# Side-chain replacements in a minibinder against a phage protein

Phage protein target: MTAVTAAITKIIVDSTPYIATIVPTLIAYLTYREGKRKNRHDELEDMNDRLRTENDRLRRENERLRKENNHE

Starting binder: SNEDEFLKKILKKLMRMIKKDGKLHVKVLKRVGASKKQIKKAKKYANDIADIVDKVDNDPNISLVDMAKDFKKAIKLLKKAVAVLN

This is the structural model for those sequences.
């Protein structure tokens, strides 16, 4: 093959690890680091606390309605 | 030639990956709370990369040499985009 084709092949071979591996890995590391810092667990706990409170409220209301039904 | 068309296919695939890497880098900079200046700079590089890659994808008659020139430009822009974090 020509010298041009050989030169382009070398550019491809030299660049592929950077594009396919190094850059995506750096990007994935930043994503992981941000997820670790944001404390996802605390957000889920807060959501769970809110749902628990609402569930307790609905349970009390259902009990009140049951009690009223039974007198009638 | 068959070799030229094979190398063009590989170059196109890698150029599409460079475009995706540039866009993903902007998304991650936003998520990690990079400065507005850093995000704007990375966005400019990602858009310049996208313009080059789209030009290549839309030119069915592009020569291997011209595609390789555009590939080198796209890599240079991606390197600049990554350096914004530093």
């Amino acid at each position: 093959m020509t010298a041009v084709t050989a030169a382009i092949t070398k550019i491809i071979v030299d660049s592929t690890p950077y594009i396919a591996t190094i850059v995506p890995t750096l990007i994935a590391y930043l994503t992981y680091r941000e997820g670790k810092r944001k404390n996802r667990h605390d957000e889920l706990e807060d959501m769970n606390d809110r749902l628990r409170t609402e569930n307790d409220r609905l349970r009390r209301e259902n009990e009140r309605l049951r009690k009223e039904n039974n007198h009638e | 030639s068959n070799e030229d068309e094979f190398l063009k296919k590989i170059l196109k695939k890698l150029m599409r990956m460079i475009k995706k890497d540039g866009k993903l880098h902007v998304k991650v900079l936003k998520r990690v709370g990079a400065s507005k200046k850093q995000i704007k700079k990375a966005k400019k590089y990602a858009n310049d990369i996208a313009d080059i890659v789209d030009k290549v994808d839309n030119d069915p008659n592009i020569s291997l040499v011209d595609m390789a020139k555009d590939f080198k430009k796209a890599i240079k822009l991606l390197k600049k985009a990554v350096a914004v974090l530093n």

All structures and binding outcomes described here were computed rather than measured.

1. Consider Val32→Ile/Phe71→Tyr, which improved predicted binding over the starting design. The start had no reliable placement on the target. Now binder Ile32 in helix 1 rested against target Glu34, while Tyr71 in helix 3 lay on target Ile11, Ser15 and Ile19 and hydrogen-bonded to Ser15. A ring bearing a hydroxyl plausibly suited this mostly nonpolar patch, although neither replacement was tested alone. This design became the running best.

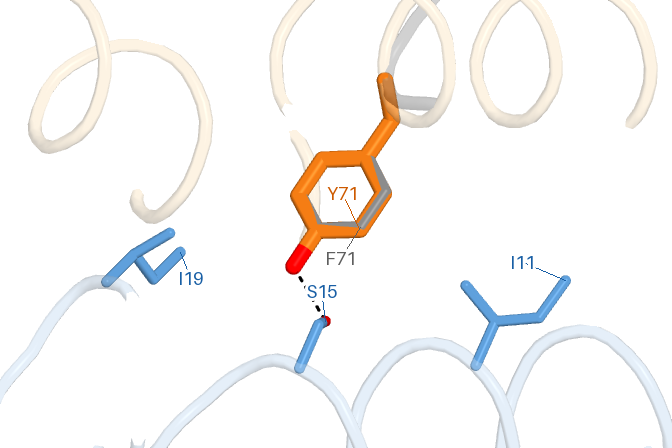
Phe71→Tyr beside target Ile11, Ser15 and Ile19, with the old side chain gray, the new one orange and target residues blue. Each close-up shows one of several predicted models, with close polar atoms joined by dashes; the text follows the consensus of the predictions, so the two can differ.

2. In silico, Arg31→His/Lys79→Val lowered affinity relative to the running best. Binder Arg31 in helix 1 had formed a salt bridge with target Glu43, despite the like charge of target Arg40 nearby, and Lys79 in helix 3 had leaned on target Tyr18. The variant could not be placed reliably, perhaps because shorter side chains missed these partners.

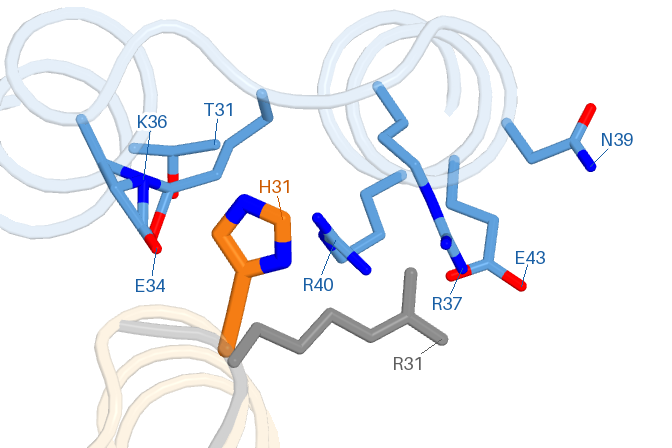
Arg31→His near target Glu34, Arg40 and Glu43.

3. With Leu14→Phe/Met17→Asn/Arg31→Gln engineered in, the binder was predicted to be a far looser partner. Along helix 1, Leu14 had touched target Leu58, and Met17 target Ala20, Leu51 and Glu54. No convincing complex emerged. Added bulk at 14, polarity at 17 or the lost charge at 31 could each have contributed.

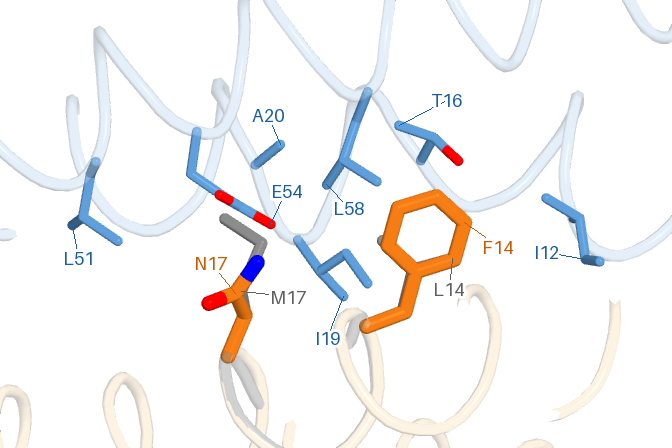
Leu14→Phe/Met17→Asn among target Ala20, Leu51, Glu54 and Leu58.

4. Variant Asp21→Glu/Leu24→Ala was computed to be affinity-lowering. In helix 1, binder Asp21 had met target Val23 and Pro24, and Leu24 had covered target Ile27, Leu44 and Met47. Alanine offered less nonpolar surface, but the variant's position was too uncertain to show which replacement mattered.

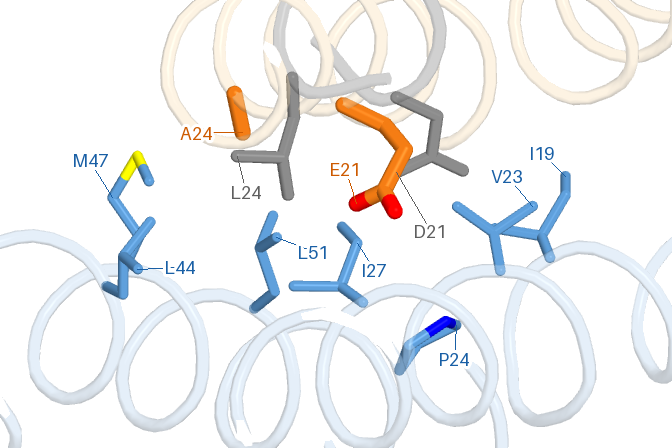
Asp21→Glu/Leu24→Ala with target Val23, Pro24, Ile27, Leu44 and Met47.

5. With Asp4→Leu/Tyr71→Arg in place, the binder was expected to bind far worse. Binder Asp4 had only grazed target Thr5, whereas Tyr71 had supplied both packing and a hydrogen bond. A positive charge between target Ile11 and Ile19 seemed the likelier problem, though there was no dependable structure to confirm it.

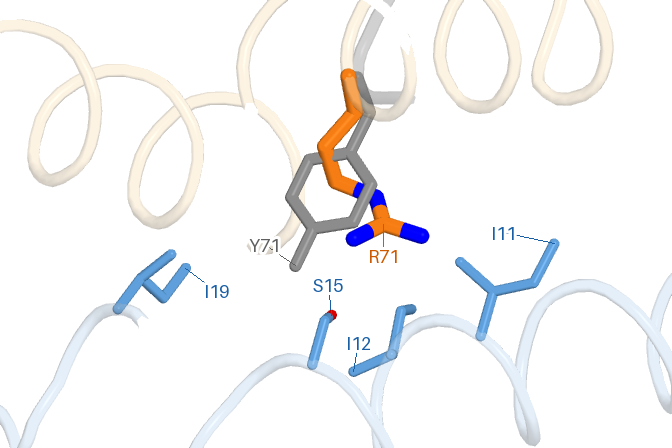
Tyr71→Arg beside target Ile11, Ser15 and Ile19.

6. Consider Phe6→Met/His25→Trp/Leu64→Met, which worsened predicted binding. Binder Phe6 had contacted target Leu65, His25 had brushed target Ile27, and Leu64 in helix 3 had sat on target Ile8. All the new side chains could make nonpolar contacts, so the old contacts did not explain why the binding mode became unclear.

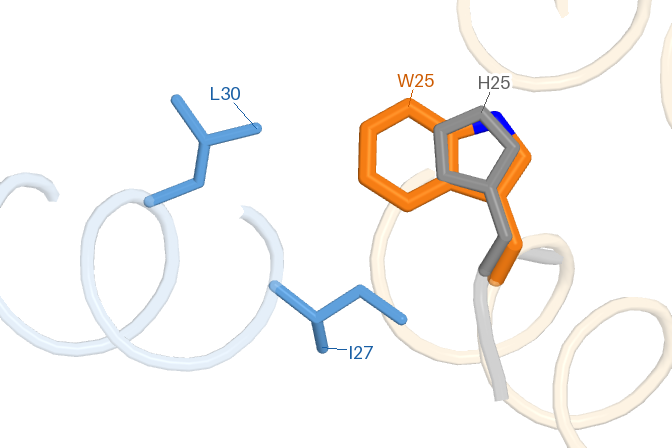
His25→Trp near target Ile27 and Leu30.

7. In silico, Lys13→Gln/Arg31→Trp reduced affinity. Binder Lys13 and Arg31 had formed salt bridges with target Glu61 and Glu43, respectively, while lying close to target Arg57 and Arg40. The variant found no clear placement, suggesting that losing the bridges may have outweighed any relief from repulsion.

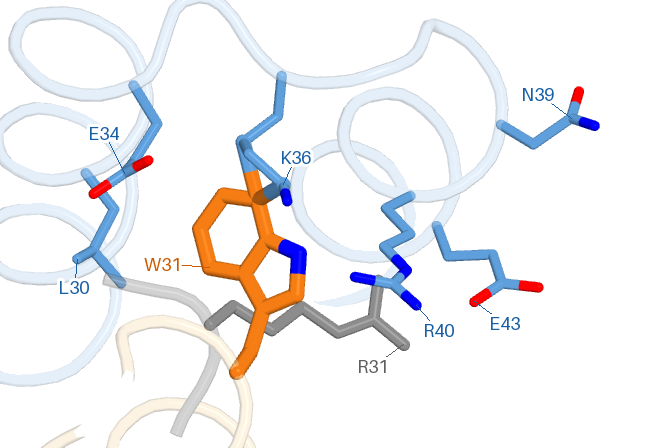
Arg31→Trp near target Glu34, Arg40 and Glu43.

8. Once Asp4→Glu/Asp21→Glu/Ile75→Leu was introduced, the binder was modelled as a tighter partner. Binder Glu4 still only skimmed target Thr5, but the longer Glu21 reached target Ile19 as well as Val23 and Pro24. In helix 3, Ile75 had scarcely met target Ser15, whereas Leu75 nestled against target Tyr18 and Ile19. Binder Met17 also gained target Ile19, although Val28 lost target Ile27. Fuller coverage of Ile19 may have explained the gain, and all three replacements were carried forward.

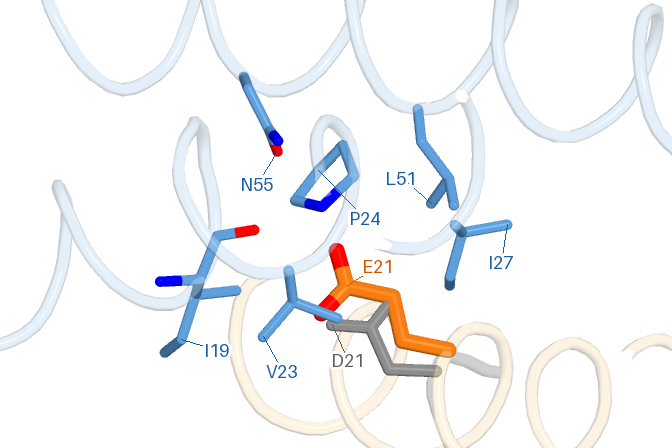
Asp21→Glu beside target Ile19, Val23 and Pro24.

9. Variant Glu21→Gln/Tyr71→Phe was predicted to be affinity-lowering. Binder Gln21 hydrogen-bonded to the backbone of target Ile19 and kept Val23 but lost Pro24. Phe71 preserved the ring's packing but had no hydroxyl to bond with target Ser15. Binder Leu14 and Met17 also left target Leu58, so the cost could not be assigned to one contact.

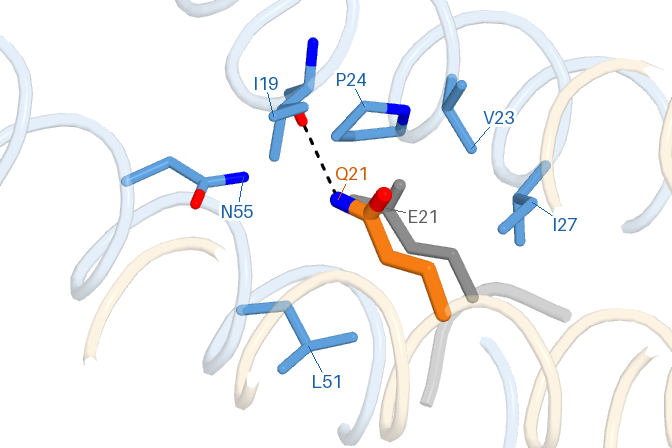
Glu21→Gln beside target Ile19, Val23 and Pro24.

10. With Leu11→Phe/Ile32→Val in place, modelled binding was far worse. Binder Leu11 had rested on target Ile12, and Ile32 on target Glu34. No trustworthy arrangement remained. The ring may have crowded the first site, or the shorter valine may have underfilled the second.

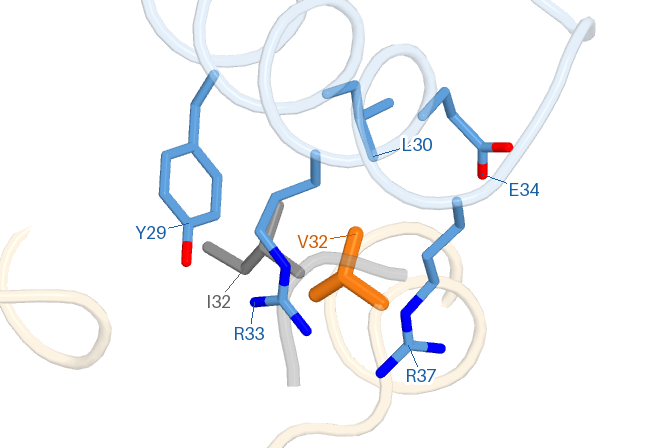
Ile32→Val near target Leu30, Arg33 and Glu34.

11. Consider Glu4→Ile/Glu21→Leu, which sharply worsened predicted binding. Binder Glu4 had been marginal, while Glu21 had spanned target Ile19, Val23 and Pro24. Leucine might have seemed a match for those nonpolar neighbours, yet the complex became ill-defined. The contacts alone did not explain this.

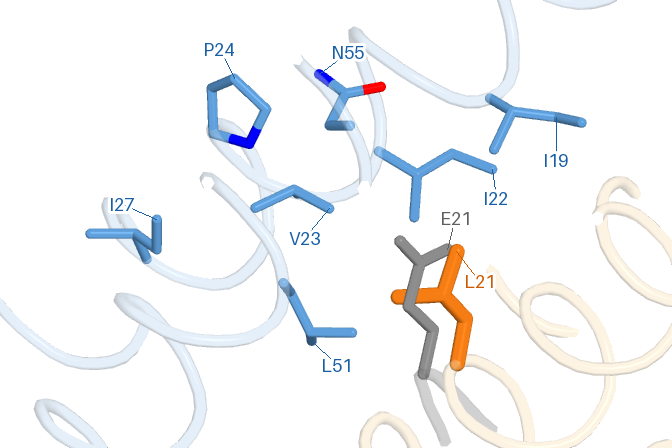
Glu21→Leu among target Ile19, Val23, Pro24 and Ile27.

12. In silico, Phe6→Glu/Leu64→Tyr greatly lowered affinity. Binder Phe6 had lain against target Arg64 and Leu65, and binder Leu64 against target Ile8. The variant had no credible docking position. A bulky ring beside Ile8 may have fitted poorly, but its effect was not separated from that of the new charge at 6.

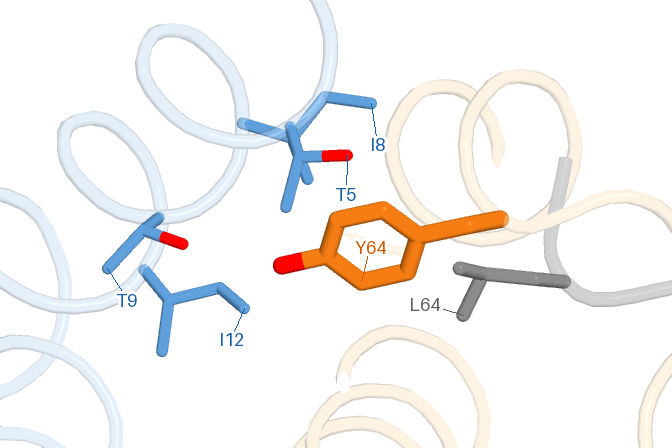
Leu64→Tyr near target Thr5, Ile8 and Ile12.

13. With Phe6→Asp/Arg31→His built in, the binder was predicted to be an essentially unchanged partner. Binder Asp6 made no lasting target contact. Arg31 had hydrogen-bonded to the backbone of target Arg40, whereas His31 merely brushed target Glu34. The bridge from binder Lys13 to target Glu61 also disappeared. These contacts appeared dispensable here, and tolerance of an acid at 6 cast suspicion on Tyr64 in design 12. The running best stayed as it was.

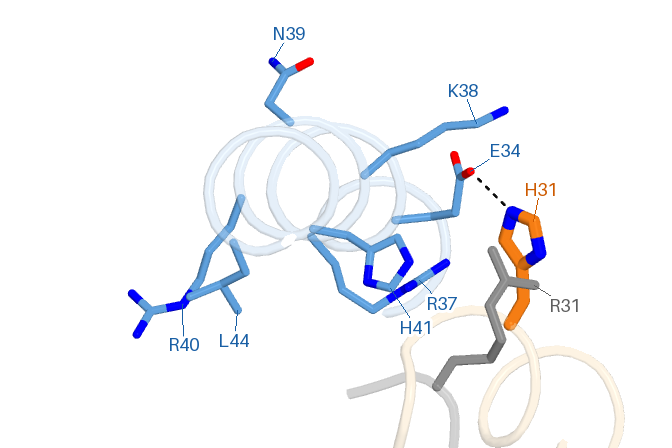
Arg31→His near target Glu34, Lys38 and Arg40.

14. Variant Glu21→Val/Val65→Met/Tyr71→Phe was computed to be strongly affinity-lowering. It shortened binder residue 21, enlarged a helix 3 residue that had lightly touched target Val4 and Ile8, and removed the hydroxyl that bonded to target Ser15. Its placement was unresolved, and any of these changes could have been responsible.

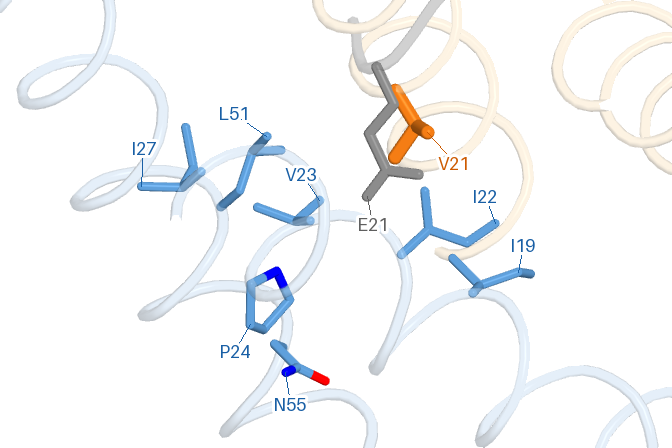
Glu21→Val beside target Ile19, Val23 and Pro24.

15. With Lys13→Tyr/Arg31→Gly in place, the binder was expected to bind worse. Binder Tyr13 kept the contact with target Leu58 but could not replace the salt bridge to Glu61. Gly31 gave up target Arg40 and found no steady partner. Since design 13 had tolerated similar losses, glycine's tendency to destabilize helices offered another possible reason.

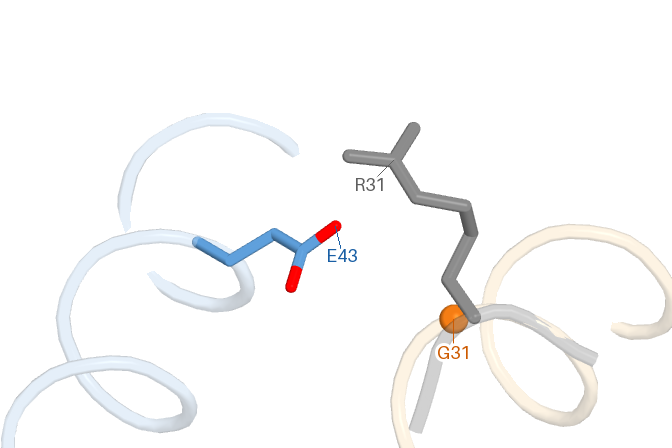
Arg31→Gly with target Glu43.

16. Consider Leu24→Ala/His25→Met, which greatly improved predicted binding. Binder Ala24 kept target Ile27 but gave up Met47, and Met25 settled onto Ile27, which histidine had hardly reached. Binder Met17, Glu21 and Leu85 gained target Ala20, Ile27 and Leu26, respectively, while Leu14, Met17 and Lys20 lost target Ile12, Asn55 and Leu51. A small residue beside a flexible nonpolar one may have seated helix 1 better. Ala24 had also appeared in the less favorable design 4, so its value probably depended on context. Both replacements entered the running best.

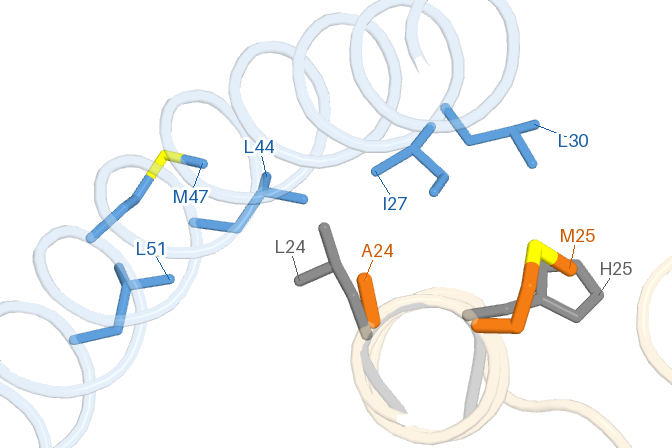
Leu24→Ala/His25→Met near target Ile27, Leu30 and Met47.

17. In silico, Glu21→Val/Leu64→Phe lowered affinity steeply. Binder Glu21 had stretched across target Ile19, Val23, Pro24 and Ile27, and Leu64 had met target Ile8. No well-defined complex resulted. Valine's short reach and phenylalanine's bulk were both plausible causes.

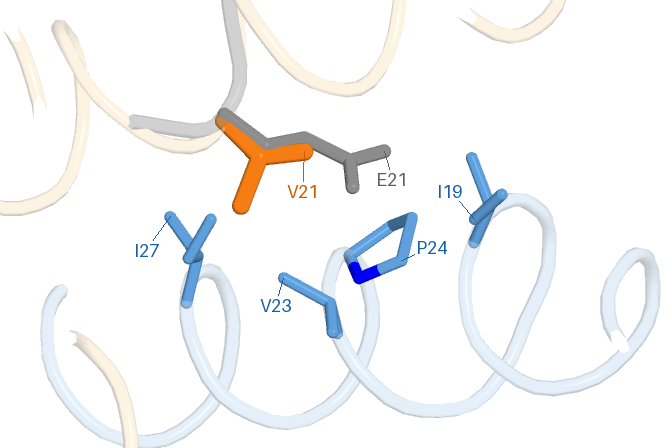
Glu21→Val among target Ile19, Val23, Pro24 and Ile27.

The best design overall was design 16: SNEEEFLKKILKKLMRMIKKEGKAMVKVLKRIGASKKQIKKAKKYANDIADIVDKVDNDPNISLVDMAKDYKKALKLLKKAVAVLN

It carried Asp4→Glu/Asp21→Glu/Leu24→Ala/His25→Met/Val32→Ile/Phe71→Tyr/Ile75→Leu. Its predicted binding was far better than that of the start, with moderate confidence in the interface.

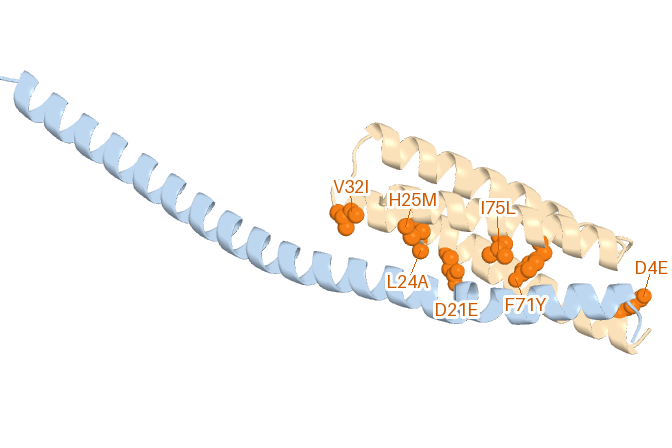
The final complex, with the target pale blue, the binder pale orange and side chains that differ from the start as orange spheres.

The predictions favored a binder whose helices 1 and 3 covered the target's largely nonpolar helical stretch from Thr5 to Leu30. In helix 1, this meant nonpolar side chains at 10 and 11 against target Ile12, at 14, 17 and 18 against Ile19, and the small and flexible Ala24/Met25 pair against Ile27. Glutamate was favored at 21, apparently for its reach, since it formed no salt bridge. In helix 3, the preferred residues were Leu64 on target Ile8, Tyr71 with its hydrogen bond to target Ser15, and Leu75 on target Tyr18 and Ile19.

The predictions disfavored designs with valine, leucine or glutamine at binder position 21, methionine or a ring at 64, phenylalanine at 11 or 14, or phenylalanine or arginine at 71. Contacts from binder positions 6, 13 and 31 mattered less consistently. Every design combined replacements, so these preferences for individual positions remained inferences.